# Nanobody substitutions against a head-tail adaptor protein

The target is a head-tail adaptor protein from Hyphomicrobiales.

Target sequence: MSETTFMKVDGLEGDAREPRDYVGWFKVEKFTWDRAENIQFGEGKDVDAIVTIAGGKYASPFYKFRTSHESINRVELHVIDRGNLEQSIELSDVVVIDYGRAGETKLKTQLIELRLNATRALVKGG

Starting nanobody, numbered sequentially along the chain: QVQLVESGGGLVQAGGSLRLSCTASGYSGPFTRMAWYRQAPGKERELVAAITRSGSTEYADSVKGRFTISRDNTKNTVSLQMDSLKPEDTAVYYCNAKAVDEARKVRVDFWGQGTQVTVSS

The predicted pose of the binder on its target:
Amino acid sequence: MSETTFMKVDGLEGDAREPRDYVGWFKVEKFTWDRAENIQFGEGKDVDAIVTIAGGKYASPFYKFRTSHESINRVELHVIDRGNLEQSIELSDVVVIDYGRAGETKLKTQLIELRLNATRALVKGG
Amino acid sequence: QVQLVESGGGLVQAGGSLRLSCTASGYSGPFTRMAWYRQAPGKERELVAAITRSGSTEYADSVKGRFTISRDNTKNTVSLQMDSLKPEDTAVYYCNAKAVDEARKVRVDFWGQGTQVTVSS
């Protein structure tokens, strides 16, 4: 797959160590919108995003957000296709609705699925 | 059953102040966000101010510097201090709270019935 997604989360350190521009971001194994047929972007148009990341040390803070219901001010996703930024997504006032196991990679890396709700999404590029 | 009850509305002269309060009952978990919206006659409902559980705030440009939102998480109460009121602030003000419905895995909204604020010139 030539498409790679990275996620920046306010106040958290992610597992990505390459490329240089994304050091400290989370490497996203899968990203989809929930309820896509009715999705609208902008103020007052909250959205649900489904994000799969590697489990372990870097994923564990999301479980704390899931249990505390604390909002994350900003989550940003960059979709990179063949080295180029294809899409930039900015999510505001993000709550972790669910945190759960989502299987493993071929290298037996545990995958975690996050269900995120944002009160506002801004999509650029694409 | 979750109920949000607003208080503190009324009639005030321009330049005056009011403090709105909203208390939630019937919900034992924390709200992720509490907010005030307002709706003037013939206009759409608009966000006035919001505050997260940790205290991060957001304000409409038209009220920034004049209004202050605060919350007491132990009482599930949100307040809006409104200073330097103007006739254009006249509206019905609604309390809003967002929560996570654990069983359904969704974020839900609760709304109060509204309280009238009237600012005379």

Every structure and binding outcome here is a computed prediction, with no measurements behind it.

## The CDR loops and their polar partners

Q: Binder R53 touches target S68 and E70, S56 hydrogen-bonds to target N73, and K98 rests against target T119. Does the nanobody attach better after R53H, S56D and K98E?

A: No, it is predicted to attach far less well, so the starting design remains the baseline. No reliable pose emerges. The swing toward negative charge may suit this acidic site poorly.

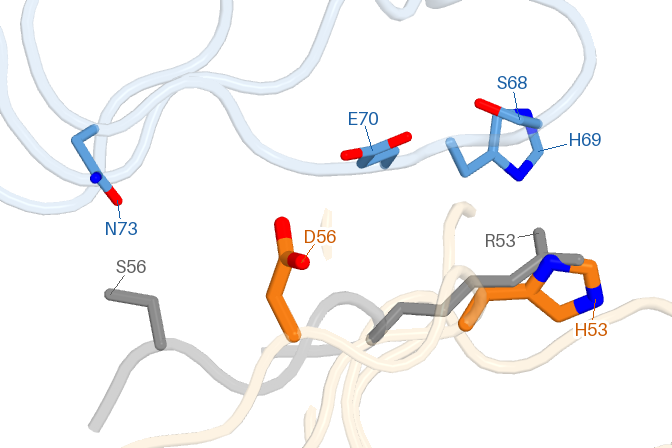
R53H and S56D, with old side chains gray, new ones orange, and target S68, H69, E70 and N73 blue. Only one of the repeated predictions is pictured each time, with dashes for its possible hydrogen bonds; the text follows the consensus of the predictions, so the two can differ.

Q: Binder S56 bonds to target N73, V100 touches target H69 and I97, and R107 engages target D93, V95 and N117. Would you keep a candidate with S56D, V100M and R107K?

A: Drop it; predicted binding suffers. In a different pose, D56 sits near target D46, M100 meets target I97, D98 and R115, and K107 pairs with target D48. Repulsion and the lost arginine network may both contribute.

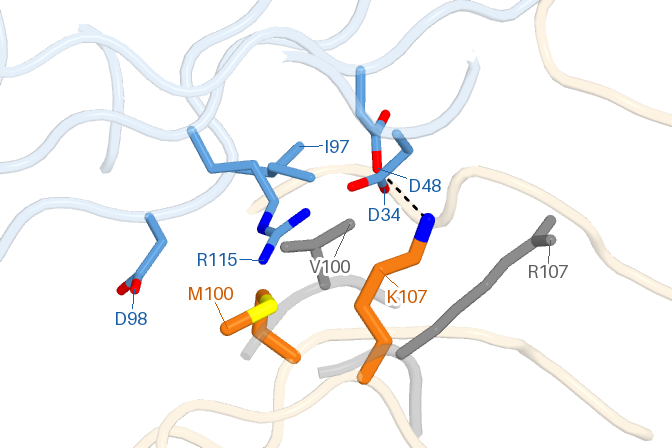
R107K and V100M near target D48, I97, D98 and R115, with the old binder overlaid on the new pose.

Q: Binder R33 forms a salt bridge with target D93, while V106 grazes target I97. Gain, loss or no change from R33S and V106Y?

A: A predicted loss. Both new side chains make only glancing contact, and binder E102 loses its bridge to target R66. Serine probably lacks the reach and charge to replace arginine.

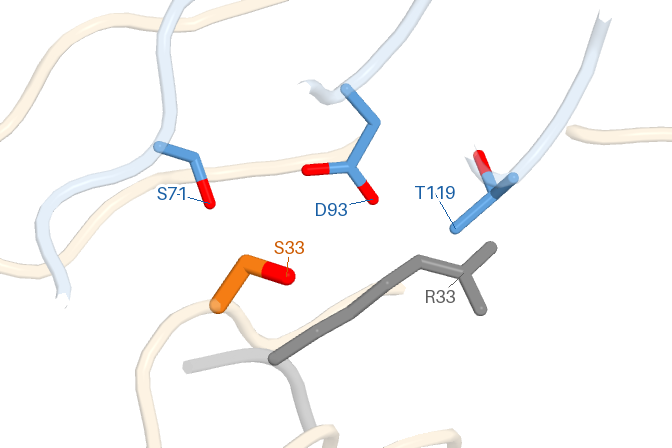
R33S beside target S71, D93 and T119.

## The target loop around H69 and E70

Q: Binder S54 hydrogen-bonds to target E70, and E102 engages target R66 and H69. Do S54N and E102D improve binding?

A: Yes, a predicted improvement, and this becomes the baseline. N54 lies against target E70, while the shorter D102 keeps a hydrogen bond to target H69 but gives up the salt bridge. These contacts don't readily explain the gain.

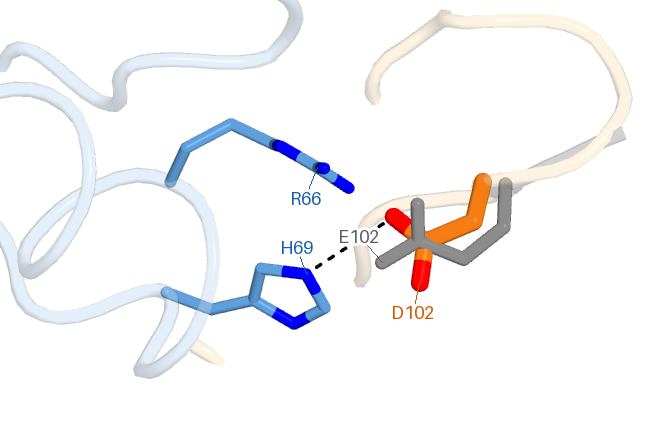
E102D beside target R66 and H69.

Q: Binder N54 leans on target E70, V106 brushes target I97, and D109 sits near the like-charged target D46. Is attachment better after N54S, V106E and D109E?

A: No, modelled attachment is weaker. S54 regains its hydrogen bonds, E106 stays peripheral and E109 has no steady partner. Packing against target V95 and T119 diminishes, which may outweigh the added polar contacts.

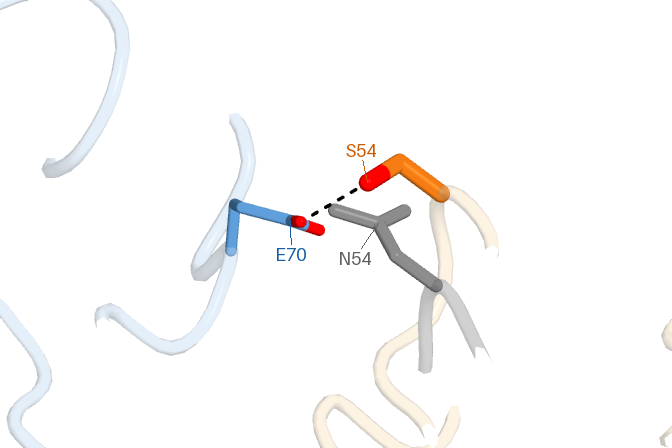
N54S beside target E70.

Q: Binder T52 rests on target S71, and V100 on target H69 and I97. Would you keep T52N with V100I?

A: Keep them; predicted binding improves, and both join the baseline. N52 hydrogen-bonds to target D93, I100 additionally reaches target V95, and binder N54 gains a bond to target N73. An amide facing an acid and fuller hydrophobic packing could each help.

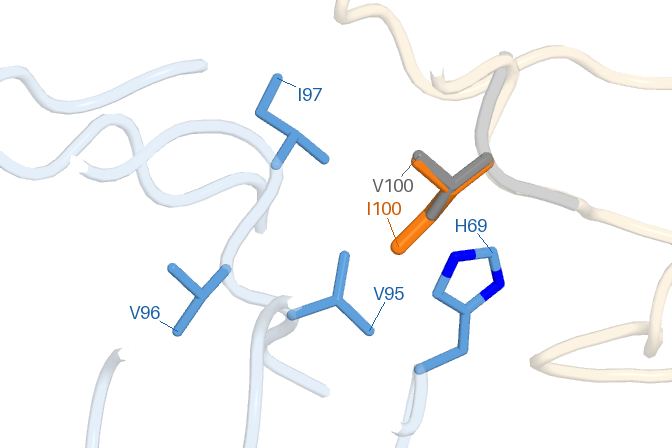
V100I among target H69, V95, V96 and I97.

Q: Binder R53 now contacts target S68 and H69 and pairs with target E70, while N54 bonds to target S71 and N73. Gain, loss or no change from R53K and N54D?

A: A large predicted loss. The pose shifts, K53 keeps the bond to target S68 without the salt bridge, and D54 sits near target E70. Trading hydrogen bonds for two neighbouring acids is a likely cost.

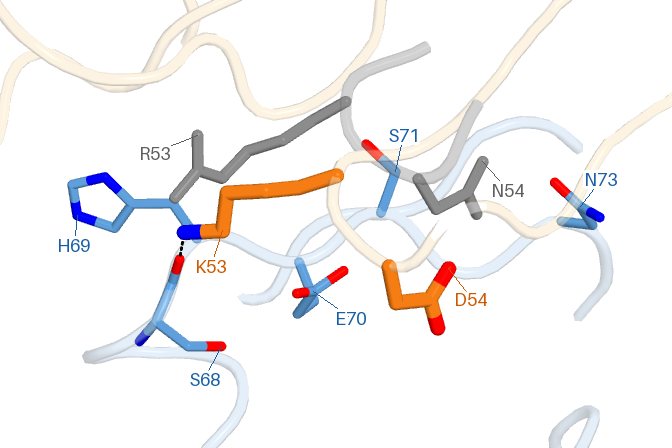
R53K and N54D beside target S68, E70, S71 and N73.

Q: Binder N52 bonds to target D93, and R53 lies along target S68, H69 and E70. Is a candidate with N52S and R53F an improvement?

A: No, a large regression in computed binding. S52 and F53 only skim the target, and binder N54 loses both its hydrogen bonds. This stretch of CDR2 appears to work as a connected polar network.

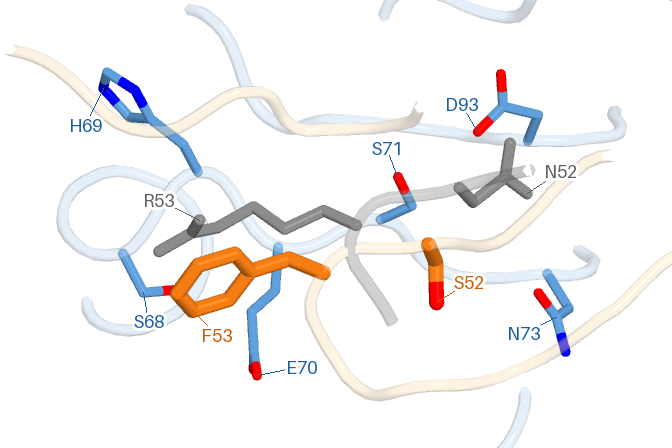
R53F and N52S near target H69, E70, S71 and D93.

Q: Binder T32 and I100 both touch target H69 and V95, and I100 also meets target I97. Does the nanobody attach better with T32V and I100L?

A: No, it is expected to attach far less well. There is no dependable pose to explain why. Threonine's hydroxyl or isoleucine's branching may matter, but this candidate cannot separate them.

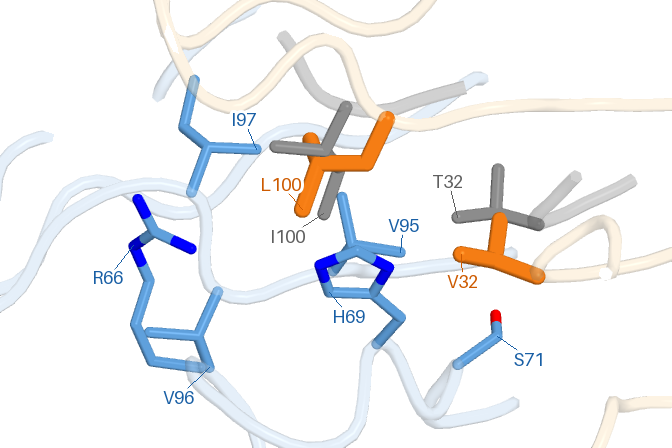
I100L and T32V near target H69, V95 and I97.

## CDR1 and target D93

Q: Binder P30 touches target H69, R33 pairs with target D93, and K98 contacts target D46 and T119. Keep or drop P30T, R33H and K98N?

A: Drop them; predicted binding suffers badly. In a shifted pose, T30 has no lasting contact, H33 rests on target D93, and N98 hardly reaches it. Removing two salt bridges probably contributes.

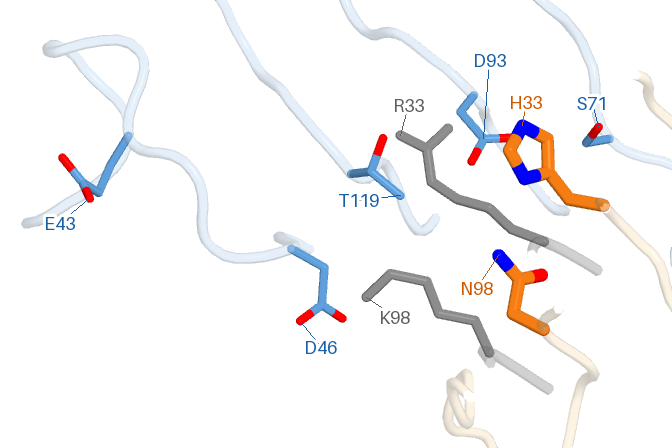
R33H and K98N near target D46, D93 and T119.

Q: Binder P30 sits against target H69, while R33 and R107 both form salt bridges with target D93. Gain, loss or no change from P30Q, R33G and R107E?

A: A large computed loss, with no trustworthy pose. Target D93 loses both positive partners, and one becomes an acid that would plausibly repel it.

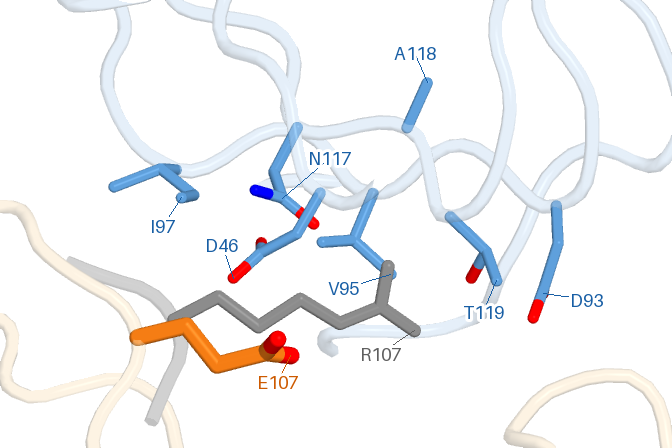
R107E near target D46, D93, V95 and N117.

Q: Binder R33 pairs with target D93, S56 bonds to target N73, and V106 skims target I97. Do R33K, S56Y and V106M represent an improvement?

A: No, a predicted regression. K33 preserves the salt bridge, Y56 meets target N73 and R74, and M106 remains marginal. The cost may lie elsewhere, since binder K98 loses its bridge to target D46 and binder R53 its packing against target E70.

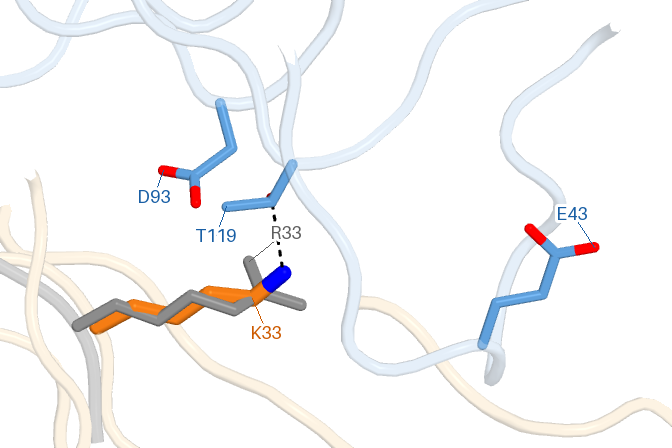
R33K beside target E43, D93 and T119.

## CDR2 and the interface rim

Q: Binder R53 contacts target S68, H69 and E70, V108 has no steady partner, and D109 lies near target D46. Is attachment better after R53N, V108E and D109M?

A: Yes, modelled attachment is better, and all three substitutions enter the baseline. N53 hydrogen-bonds to the backbone of target H69 and S71, E108 remains unengaged, and M109 brushes target D46. Backbone bonding and relief of charge repulsion are both plausible reasons.

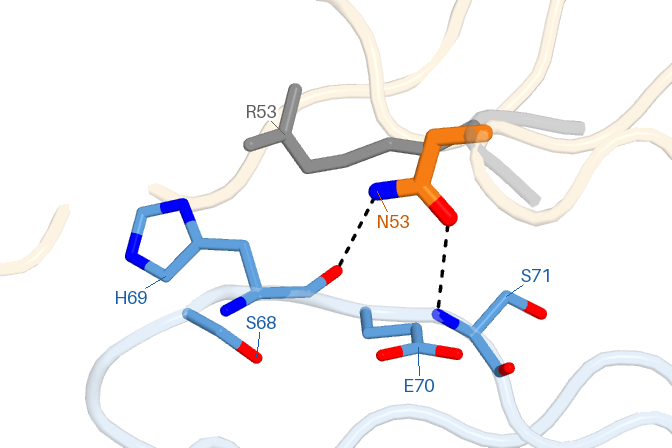
R53N beside target S68, H69, E70 and S71.

Q: Binder E58 forms a salt bridge with target R120, and D102 bonds to target H69. Would you keep E58M with D102N?

A: Drop them; computed binding weakens. N102 bonds to target R66 and H69, but M58 scarcely reaches target R120, and binder N52 lets go of target D93. Those losses may outweigh the new hydrogen bonds.

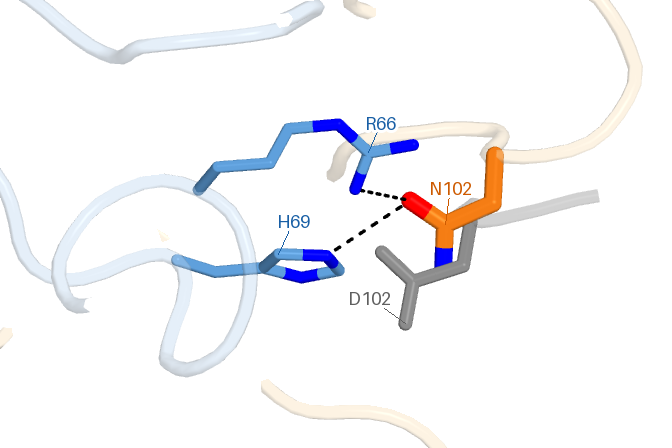
D102N beside target R66 and H69.

## The target's strands and neighbouring loops

Q: Binder R33 and K98 pair with target D93 and D46 respectively, and both touch target T119. Gain, loss or no change from R33K and K98F?

A: A predicted loss. K33 still pairs with target D93, while F98 rests on target T119 without a salt bridge. Both R33K candidates lose the bridge to target D46, so the lysine at position 33 need not be the cause.

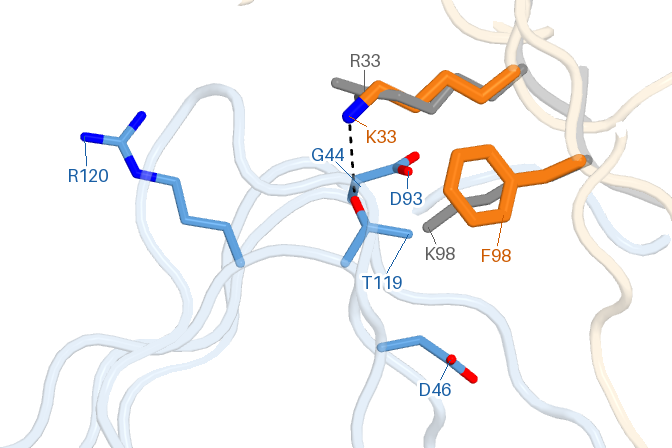
R33K and K98F near target D46, D93, T119 and R120.

Q: Binder N53 and N54 together hydrogen-bond to target H69, S71 and N73. Do N53L and N54L improve binding?

A: No, a large predicted regression. L53 grazes target S68 and H69, and L54 lies against target E70. Leucine is close to asparagine in size, but its side chain cannot hydrogen-bond, which probably explains the drop.

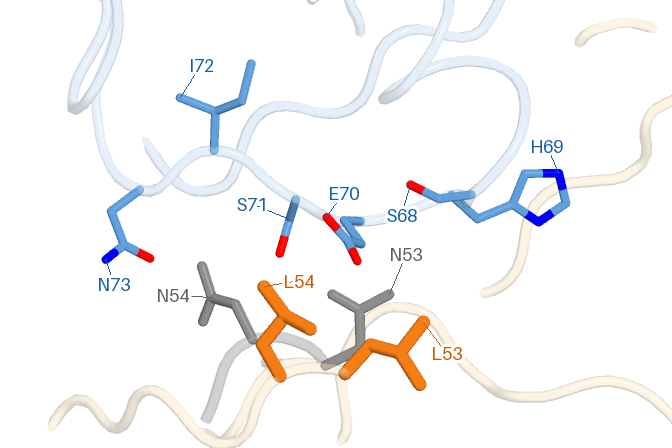
N54L and N53L along target H69, E70, S71 and N73.

Q: Binder K105 pairs with target D98, and R107 engages target D93, V95, N117 and T119. Does the nanobody attach better after K105F and R107Y?

A: No, it is predicted to attach far less well. F105 rests against target D98, while Y107 meets target D46 and N117. Aromatic packing apparently cannot replace the two salt bridges and arginine's hydrogen bonds.

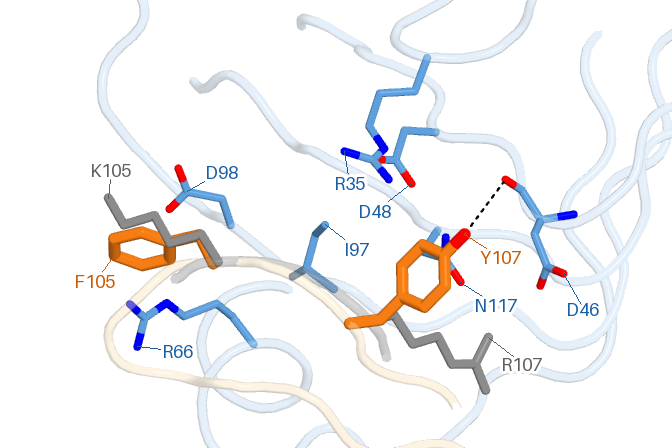
R107Y and K105F near target D46, D98 and N117.

## What this target wants from a binder

The best design carries T52N, R53N, S54N, V100I, E102D, V108E and D109M. It is predicted to bind far better than the start, with a confidently modelled interface.

Final sequence: QVQLVESGGGLVQAGGSLRLSCTASGYSGPFTRMAWYRQAPGKERELVAAINNNGSTEYADSVKGRFTISRDNTKNTVSLQMDSLKPEDTAVYYCNAKAIDDARKVREMFWGQGTQVTVSS

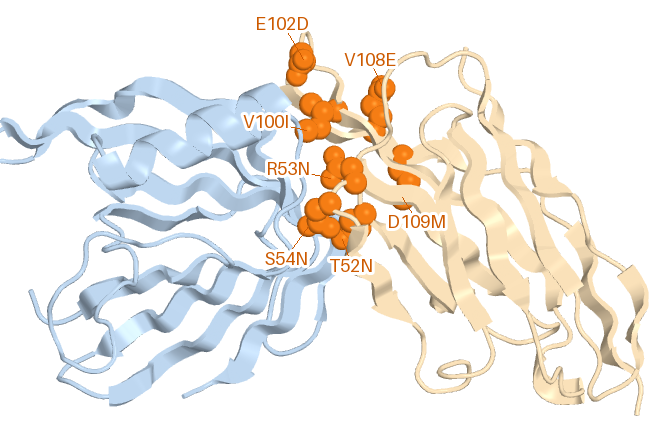
The final complex, with the target pale blue, the binder pale orange and side chains that differ from the start as orange spheres.

Because the substitutions come in groups, preferences at single positions are inferences. The predictions favor positive side chains facing the target's aspartates: binder R33 and R107 at target D93, K98 at target D46, and K105 at target D98. They also favor acids where there is a suitable partner, with binder E58 at target R120 and D102 at target H69.

In CDR2, the predictions favor compact, neutral hydrogen bonders. Binder N52 reaches target D93, while N53, N54 and S56 hold the target loop from H69 to N73. Beside that loop, the beta-branched binder residues T32 and I100 cover target V95, with the isoleucine extending to target H69 and I97.

Candidates fare worse in the predictions when they put acids at binder positions 54 or 56, replace the CDR2 asparagines with hydrophobic residues, or remove the positive charges facing the target's aspartates.